# Changing a minibinder against Giardia N-alpha-acetyltransferase 30

Target, N-alpha-acetyltransferase 30 from Giardia: MSVIEEHEGIVYRYYRDEADLRTVQNLFARELSEPYQIWTYRYFVEPWPTLTIFAESNEEIVGCCMANIETRSKSAKLDGVAKNPGVSHTDAASTYKRGYIGMISVIDAYKRRRIGQRLYMLVLKEMRNFGVTVISLETESDNIGALLFYESLGFRKMRLFSNYYMNGKNAYRMMKWLAPNID

Starting binder: GGLDIKIYNNDDDPDTVIMIVRIADENKKKFMDEVAEKFGLKPQSGNPGLVQVTATPEQAEKIKEIAERLESQ

Modelled complex:
């Protein structure tokens, strides 16, 4: 059973199999600054299948969010601790999990219905369940609609990459730090 | 940190594999340039921080070593 919920006539569900990847590749090829090859979709899905969520209308995919998680090293101020013989280094304290959103896309006929926001919120819930503390993504620096969308979700511009895409367009890296629960 | 390498069988050519390499942004260009120069290959950048390379299995082992060296510096 892959269905997560239905909201306003849209069914939200997890990734099921390779047919989903082929459909996404074909349907959204023109929506991305650089169309992903099938191998890139496989890279996102295989380690983290519950972080790929589709929106369907009448059993047809109309939107997708694809994401993954990386374990990354913290930049830690522990210089004195590492010098003490016999004191074990705690590996869990030296790493964190960063979510990465590779794609949020909704076909034109279904835009402005908050499907992209709902896809994000469902994937965010999954990321929190895996212990993610920060999320990153890249988007074209001149795509005002995408920038406003991600800023409305709490993302901030962190870095500009020149000539990032094959068509020569620049990208912003945008990031959002997730608030801890209660403390 | 951030280095991840996945290798897939190439459905279209059994003599090669598809490498997907996630590498730090500051090392991405150096990595692509070294692979192209050393092996005559054409690495593709299709996603931020990802590089796709079609290579023989022998080349793939050497390409992995390049990525690991760049990330260890």
């Amino acid at each position: 059973m892959s269905v997560i919920e239905e909201h306003e006539g849209i069914v939200y569900r997890y990734y099921r199999d390779e047919a989903d990847l082929r459909t996404v590749q074909n349907l959204f090829a023109r929506e991305l600054s650089e169309p992903y090859q099938i191998w890139t979709y496989r890279y996102f899905v295989e380690p983290w299948p519950t972080l790929t969520i589709f929106a369907e209308s009448n059993e047809e995919i109309v939107g997708c969010c694809m994401a993954n998680i990386e374990t990354r090293s913290k930049s830690a101020k522990l210089d004195g601790v590492a010098k003490n013989p016999g004191v074990s280094h705690t590996d869990a304290a030296s790493t964190y999990k960063r979510g990465y959103i590779g794609m949020i896309s909704v076909i034109d006929a279904y835009k402005r219905r908050r499907i992209g926001q709902r896809l994000y919120m469902l994937v965010l819930k999954e990321m929190r369940n895996f212990g993610v503390t920060v999320i990153s993504l890249e988007t074209e620096s001149d795509n005002i609609g995408a920038l406003l969308f991600y800023e409305s979700l709490g993302f901030r511009k962190m870095r500009l990459f020149s000539n990032y895409y094959m068509n020569g367009k620049n990208a912003y890296r945008m990031m959002k730090w997730l608030a801890p629960n209660i403390d | 940190g951030g280095l991840d390498i996945k290798i897939y069988n190439n459905d279209d050519d059994p003599d090669t594999v598809i490498m997907i390499v996630r590498i730090a942004d500051e090392n991405k260009k150096k990595f692509m340039d070294e692979v192209a120069e050393k092996f005559g290959l054409k690495p593709q950048s299709g996603n931020p921080g990802l590089v796709q390379v079609t290579a023989t299995p022998e080349q793939a082992e050497k390409i992995k070593e390049i990525a690991e060296r760049l990330e260890s510096q």

All structures and outcomes here are computed predictions, and none has been measured in the laboratory.

## 1. Ser45→Pro

What does proline do at strand position 45 of the starting binder, the initial reference?

Result: Predicted binding is essentially unchanged. Serine only grazes the target's Glu34 and Met166, whereas proline rests against Met166. The closer contact brings no clear benefit, so the change is not kept.

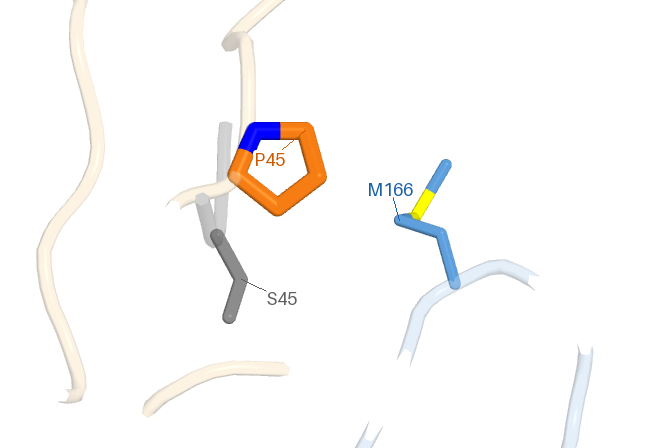
Ser45→Pro beside target Met166, with the old side chain in gray, the new one in orange and target residues in blue. Here and below, any dashes link polar atoms that lie close in one sampled model; a bond that most other predictions lack is treated as absent in the text.

## 2. Arg22→Glu

What follows from reversing the charge at binder position 22, on the second strand?

Result: The mutant comes out level in the prediction. Arginine's salt bridge to target Glu70 gives way to a pairing of like charges, but glutamate lies against target Tyr43 and hydrogen-bonds to it. These contacts may offset the loss. The reference keeps arginine.

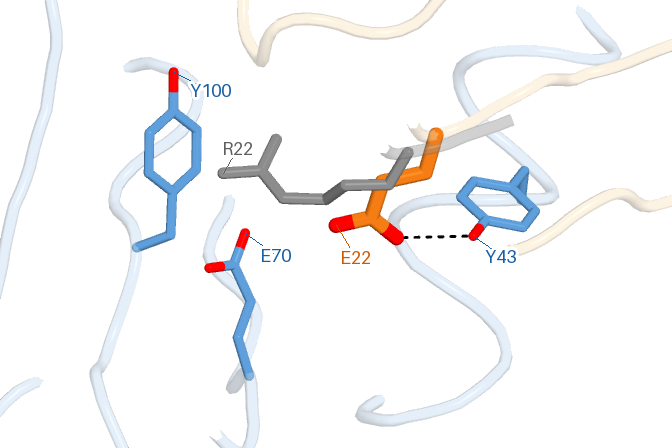
Arg22→Glu with target Tyr43, Glu70 and Tyr100.

## 3. Pro48→Phe

How does an aromatic ring fare at position 48, in a binder loop?

Result: Predicted binding is stronger. Proline hardly reaches the target's Tyr100, Glu138 and Tyr164, while phenylalanine settles among its Tyr36, Tyr41, Phe44, Met66 and Gly102. Burying a nonpolar ring in this largely hydrophobic pocket probably explains the gain. This mutant becomes the reference.

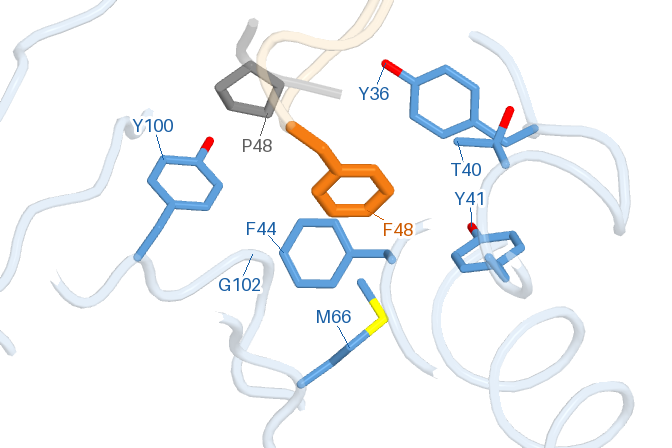
Pro48→Phe, with the old binder laid onto the new pose, among target Tyr36, Tyr41, Phe44, Met66 and Gly102.

## 4. Asp25→His

What happens when histidine replaces aspartate in the binder's first helix?

Result: There is a large predicted gain. Aspartate touches target Phe161 and forms a salt bridge with target Arg173. Histidine gives up that bridge, but lies against both Phe161 and Tyr164 and hydrogen-bonds to the target backbone at Ser162. A polar ring plausibly suits these aromatic neighbors better than a carboxylate does.

The binder also shifts, which may contribute: its Glu26 now pairs with target Arg159, and its Phe48 reaches target Thr40 and Met103. The new reference carries Pro48→Phe + Asp25→His.

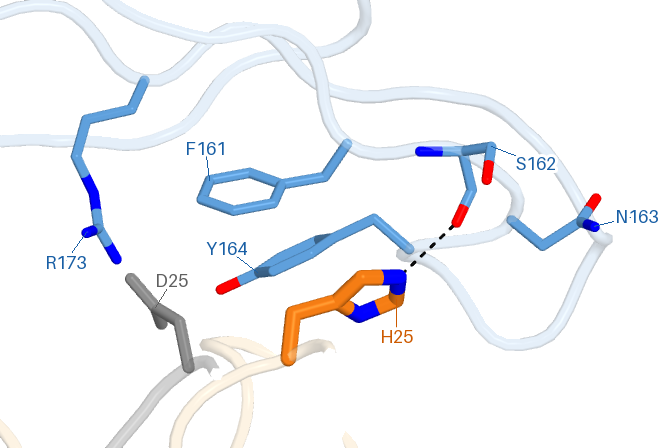
Asp25→His with target Phe161, Ser162, Tyr164 and Arg173.

## 5. Glu68→Arg

Does a charge reversal in the binder's second helix matter?

Result: The prediction hardly moves. Neither side chain makes lasting contact with the target, which probably explains why either charge serves. The reference stays.

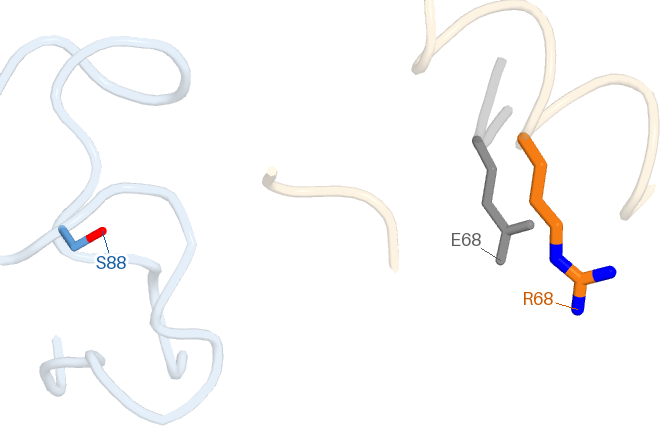
Glu68→Arg with target Ser88.

## 6. Phe48→Gly

What is the effect of removing the side chain at binder position 48?

Result: The change is predicted to destabilize the complex greatly. Phenylalanine contacts the target's Thr40, Tyr41, Phe44, Met66, Gly102 and Met103, whereas glycine merely brushes its Tyr164. The vacated pocket is the likely cause, and a floppier loop may add to it. Phe48 is retained.

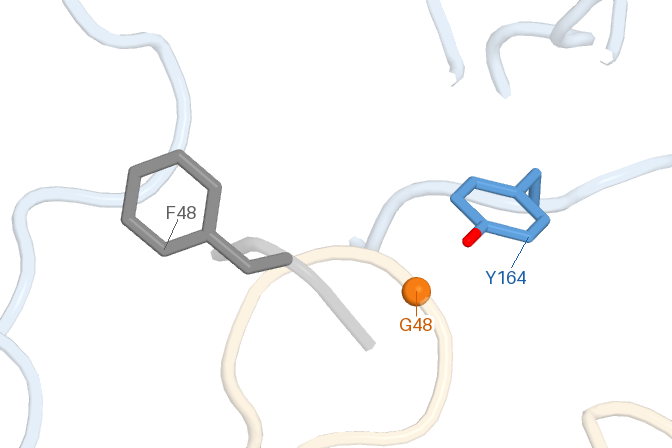
Phe48→Gly, with the old binder laid onto the new pose, near target Tyr164.

## 7. Tyr8→His

How does a smaller ring behave at position 8, on the binder's first strand?

Result: This mutant comes out far behind in the prediction. Tyrosine lies against target Trp39 and Arg42, but histidine keeps only Trp39, perhaps for lack of reach. The binder moves, losing the hydrogen bond from its His25 to target Ser162 and the salt bridge from its Glu26 to target Arg159. Tyrosine stays.

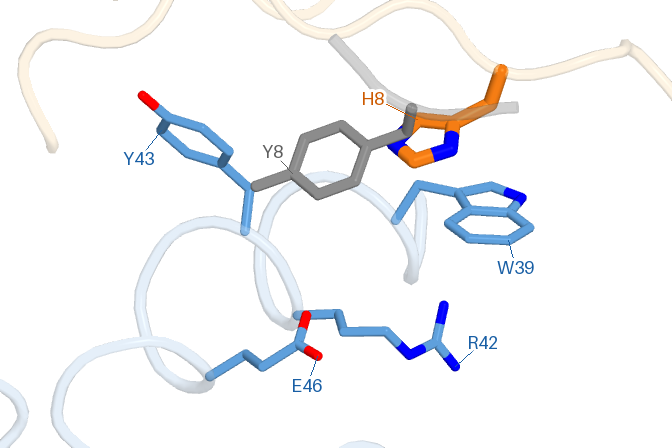
Tyr8→His with target Trp39, Arg42, Tyr43 and Glu46.

## 8. Phe48→Tyr

What does adding a hydroxyl to the binder's loop ring do?

Result: Predicted binding is weaker. Tyrosine still touches target Phe44, but trades the other pocket contacts for the target's Asn68, Glu70 and Tyr100, hydrogen-bonding to Asn68 and Glu70. The pose changes, and the binder's links to target Ser162 and Arg159 break. The hydroxyl seems to draw the ring toward polar partners at the cost of hydrophobic burial. The reference keeps phenylalanine.

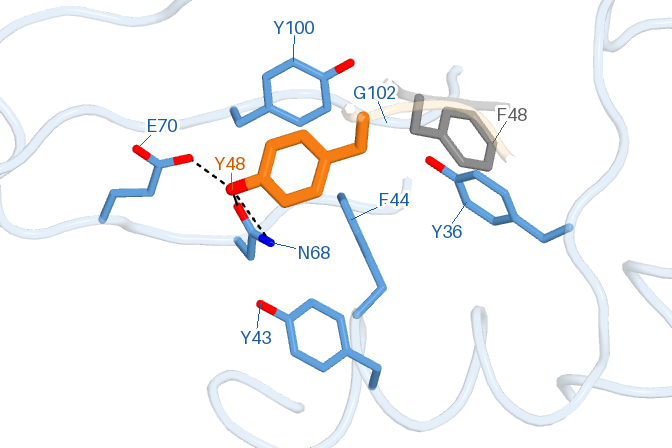
Phe48→Tyr with target Phe44, Asn68, Glu70 and Tyr100.

## 9. Tyr8→Ile

How does a branched aliphatic side chain compare with tyrosine at binder position 8?

Result: The predicted loss is large. Like histidine, isoleucine holds on to target Trp39, misses target Arg42 and is accompanied by a shift in pose. Together these mutants suggest that a long aromatic side chain spanning both residues helps seat the binder. Tyr8 remains.

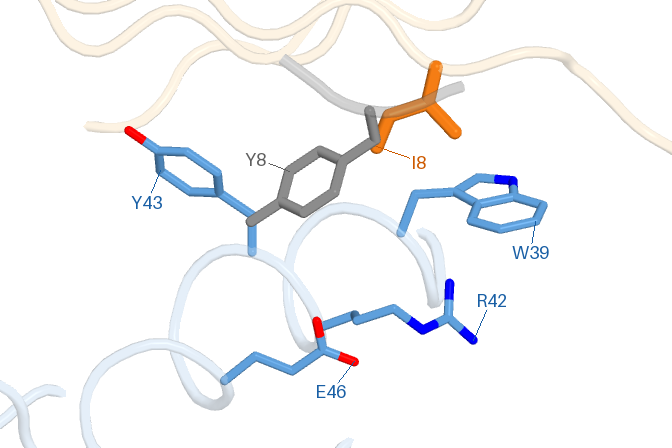
Tyr8→Ile with target Trp39, Arg42, Tyr43 and Glu46.

## 10. Arg22→Phe

What happens with an aromatic ring at binder position 22?

Result: The mutant falls far behind in the prediction. In the reference, arginine lies against target Glu70 and forms a salt bridge with it, despite the like charge of target Arg72 nearby. With phenylalanine no reliable binding arrangement emerges, so contacts cannot explain the result. A rigid nonpolar ring may be ill suited to these charged surroundings, and it is not kept.

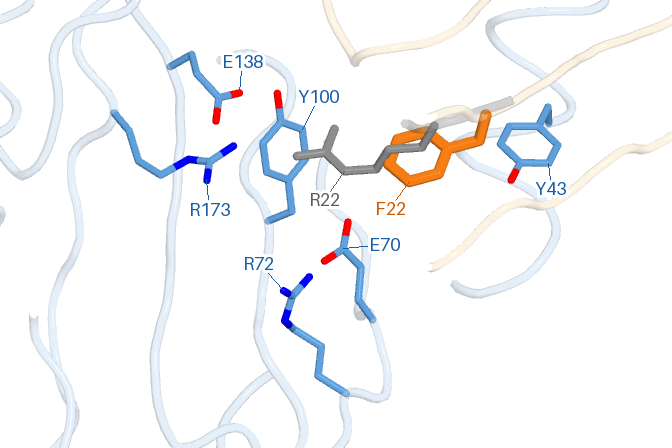
Arg22→Phe with target Tyr43, Glu70 and Arg72.

## 11. Gln73→Asn

Does shortening the binder's C-terminal side chain have an effect?

Result: Predicted binding stays about the same. Neither amide engages the target consistently, and small contact differences around binder Asn47 and Phe48 have no evident consequence. The reference is unchanged.

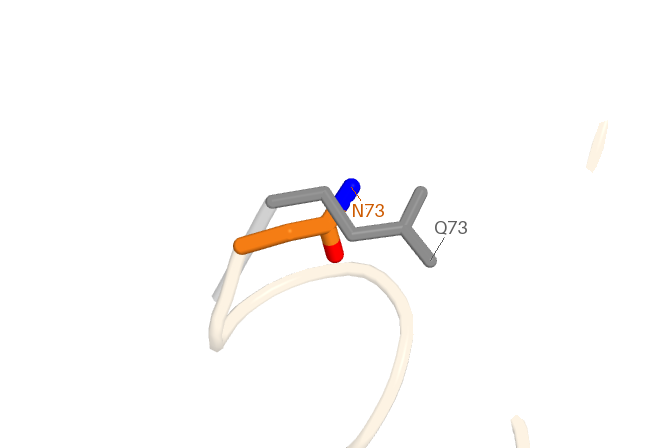
Gln73→Asn, with no target residue close enough to be drawn.

## 12. Arg22→Val

How does a small hydrophobic residue fare at binder position 22?

Result: The change is predicted to destabilize the complex. Valine touches target Tyr43 but loses arginine's contact and salt bridge with target Glu70. Since glutamate is tolerated in the starting design, the position may need a flexible polar side chain more than a particular charge, though that comparison uses an earlier reference. Arginine stays.

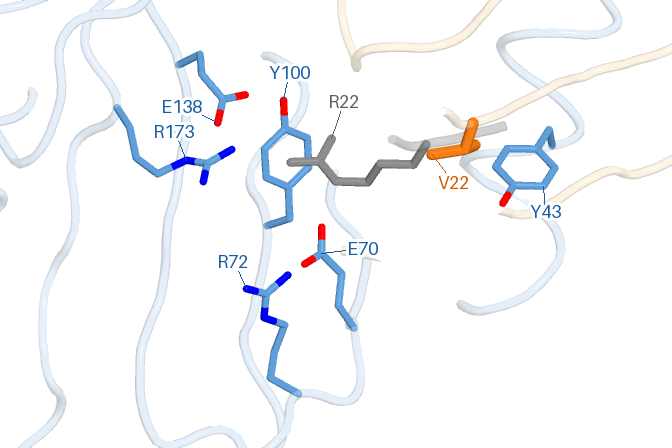
Arg22→Val with target Tyr43, Glu70 and Arg72.

## 13. His25→Glu

What does glutamate do at position 25 of the binder's first helix?

Result: There is a predicted loss. Glutamate still contacts target Phe161 and Tyr164 but lacks histidine's hydrogen bond to the backbone of target Ser162. Both acidic residues trail histidine here, perhaps because a carboxylate can neither donate that bond nor offer a ring to the aromatic neighbors. His25 is retained.

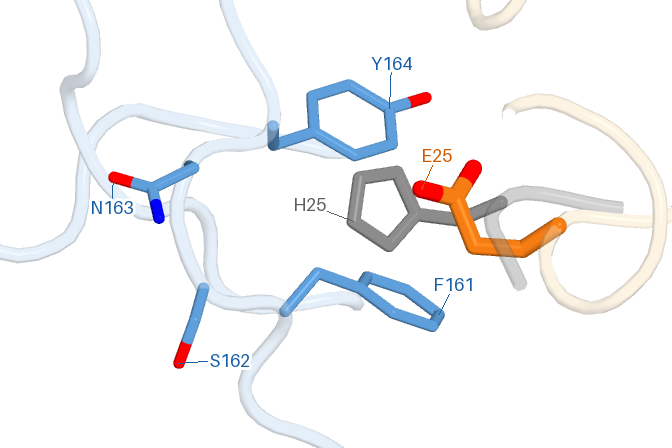
His25→Glu with target Phe161, Ser162, Asn163 and Tyr164.

## 14. Ile20→Met

What is the effect of an unbranched side chain at position 20, on the binder's second strand?

Result: The prediction is a near tie. Isoleucine sits against target Trp39 and Tyr43, and methionine keeps only Trp39. Other contacts come and go, including a new one between binder Lys6 and target Pro47. A flexible aliphatic chain appears acceptable, but the reference keeps isoleucine.

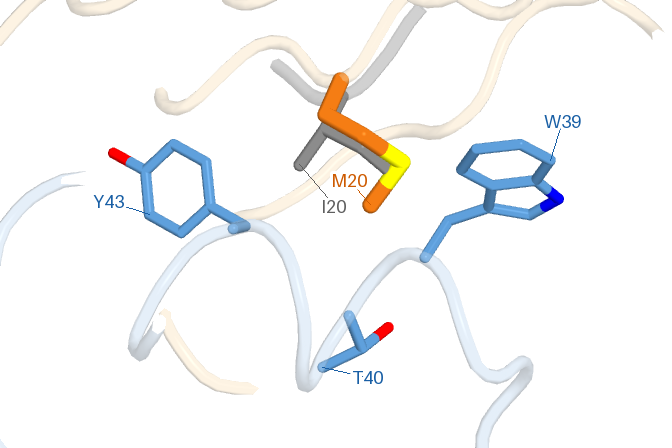
Ile20→Met with target Trp39, Thr40 and Tyr43.

## 15. Ile20→Phe

How does phenylalanine compare at the same binder position?

Result: Predicted binding is much weaker. The mutant has no dependable modelled position on the target, so no new contacts can be assigned. The space beside target Trp39 and Tyr43 may accommodate isoleucine or methionine but not a broad, rigid ring. Ile20 stays.

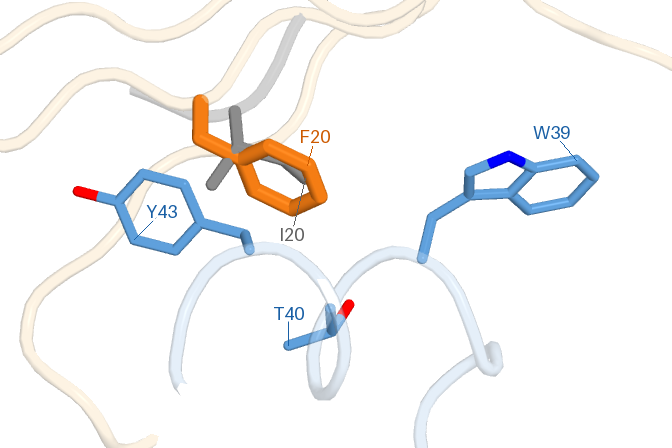
Ile20→Phe with target Trp39, Thr40 and Tyr43.

## 16. Asn47→Gly

What follows from removing the side chain at binder position 47, where the third strand meets the loop?

Result: The change is predicted to stabilize the complex greatly. Asparagine rests on target Leu32, whereas glycine only skims target Tyr36, so its own contacts do not explain the gain.

Nearby, the backbone of binder Gly46 gains a hydrogen bond to target Thr40, and binder Gln52 gains one to target Gln37. Binder Phe48 exchanges contact with target Tyr41 for Tyr36. Glycine's small size and backbone freedom may let this segment settle more closely. The mutant becomes the reference.

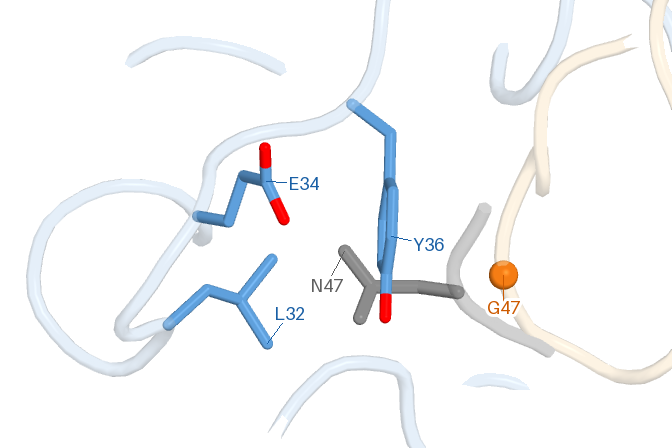
Asn47→Gly with target Leu32, Glu34 and Tyr36.

## The resulting design

The best design carries Asp25→His + Asn47→Gly + Pro48→Phe. It comes out far ahead of the starting binder in the prediction, with a confidently modelled interface.

Final binder: GGLDIKIYNNDDDPDTVIMIVRIAHENKKKFMDEVAEKFGLKPQSGGFGLVQVTATPEQAEKIKEIAERLESQ

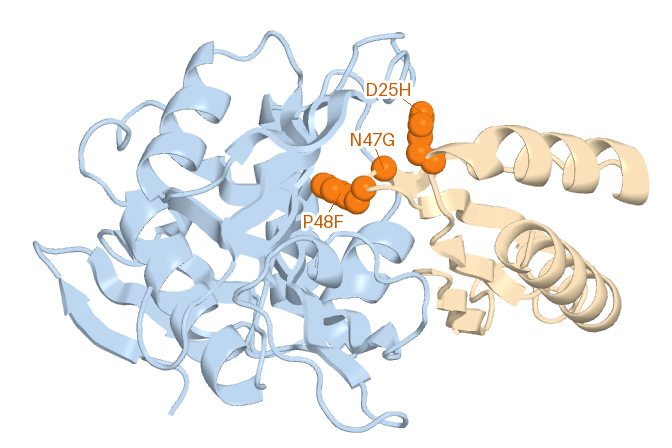
The whole final complex, with the target in pale blue, the binder in pale orange and side chains that differ from the start as orange spheres.

## What does this target want from a binder?

The predictions favor a nonpolar aromatic ring at binder position 48, filling the pocket lined by the target's Tyr36, Thr40, Phe44, Met66, Gly102 and Met103. Phenylalanine does better than proline, glycine or tyrosine. Next door, at position 47, glycine is preferred to asparagine.

Against the target helix bearing Trp39, Arg42 and Tyr43, they favor tyrosine at binder position 8 and a medium-sized aliphatic residue, isoleucine or methionine, at position 20. Histidine or isoleucine at 8 and phenylalanine at 20 are best avoided.

At binder position 25, they favor histidine over acidic residues, lying against target Phe161 and Tyr164. Its hydrogen bond to target Ser162 is not seen in the final model, so ring packing may be the more lasting feature. At position 22, near target Glu70, they favor a flexible charged side chain such as arginine over valine or phenylalanine.

Binder Glu26 pairs with target Arg159, and binder Gln44 and Gln52 hydrogen-bond to target Gln37, though no mutant probes these positions. The changes tried at binder positions 45, 68 and 73 make little predicted difference.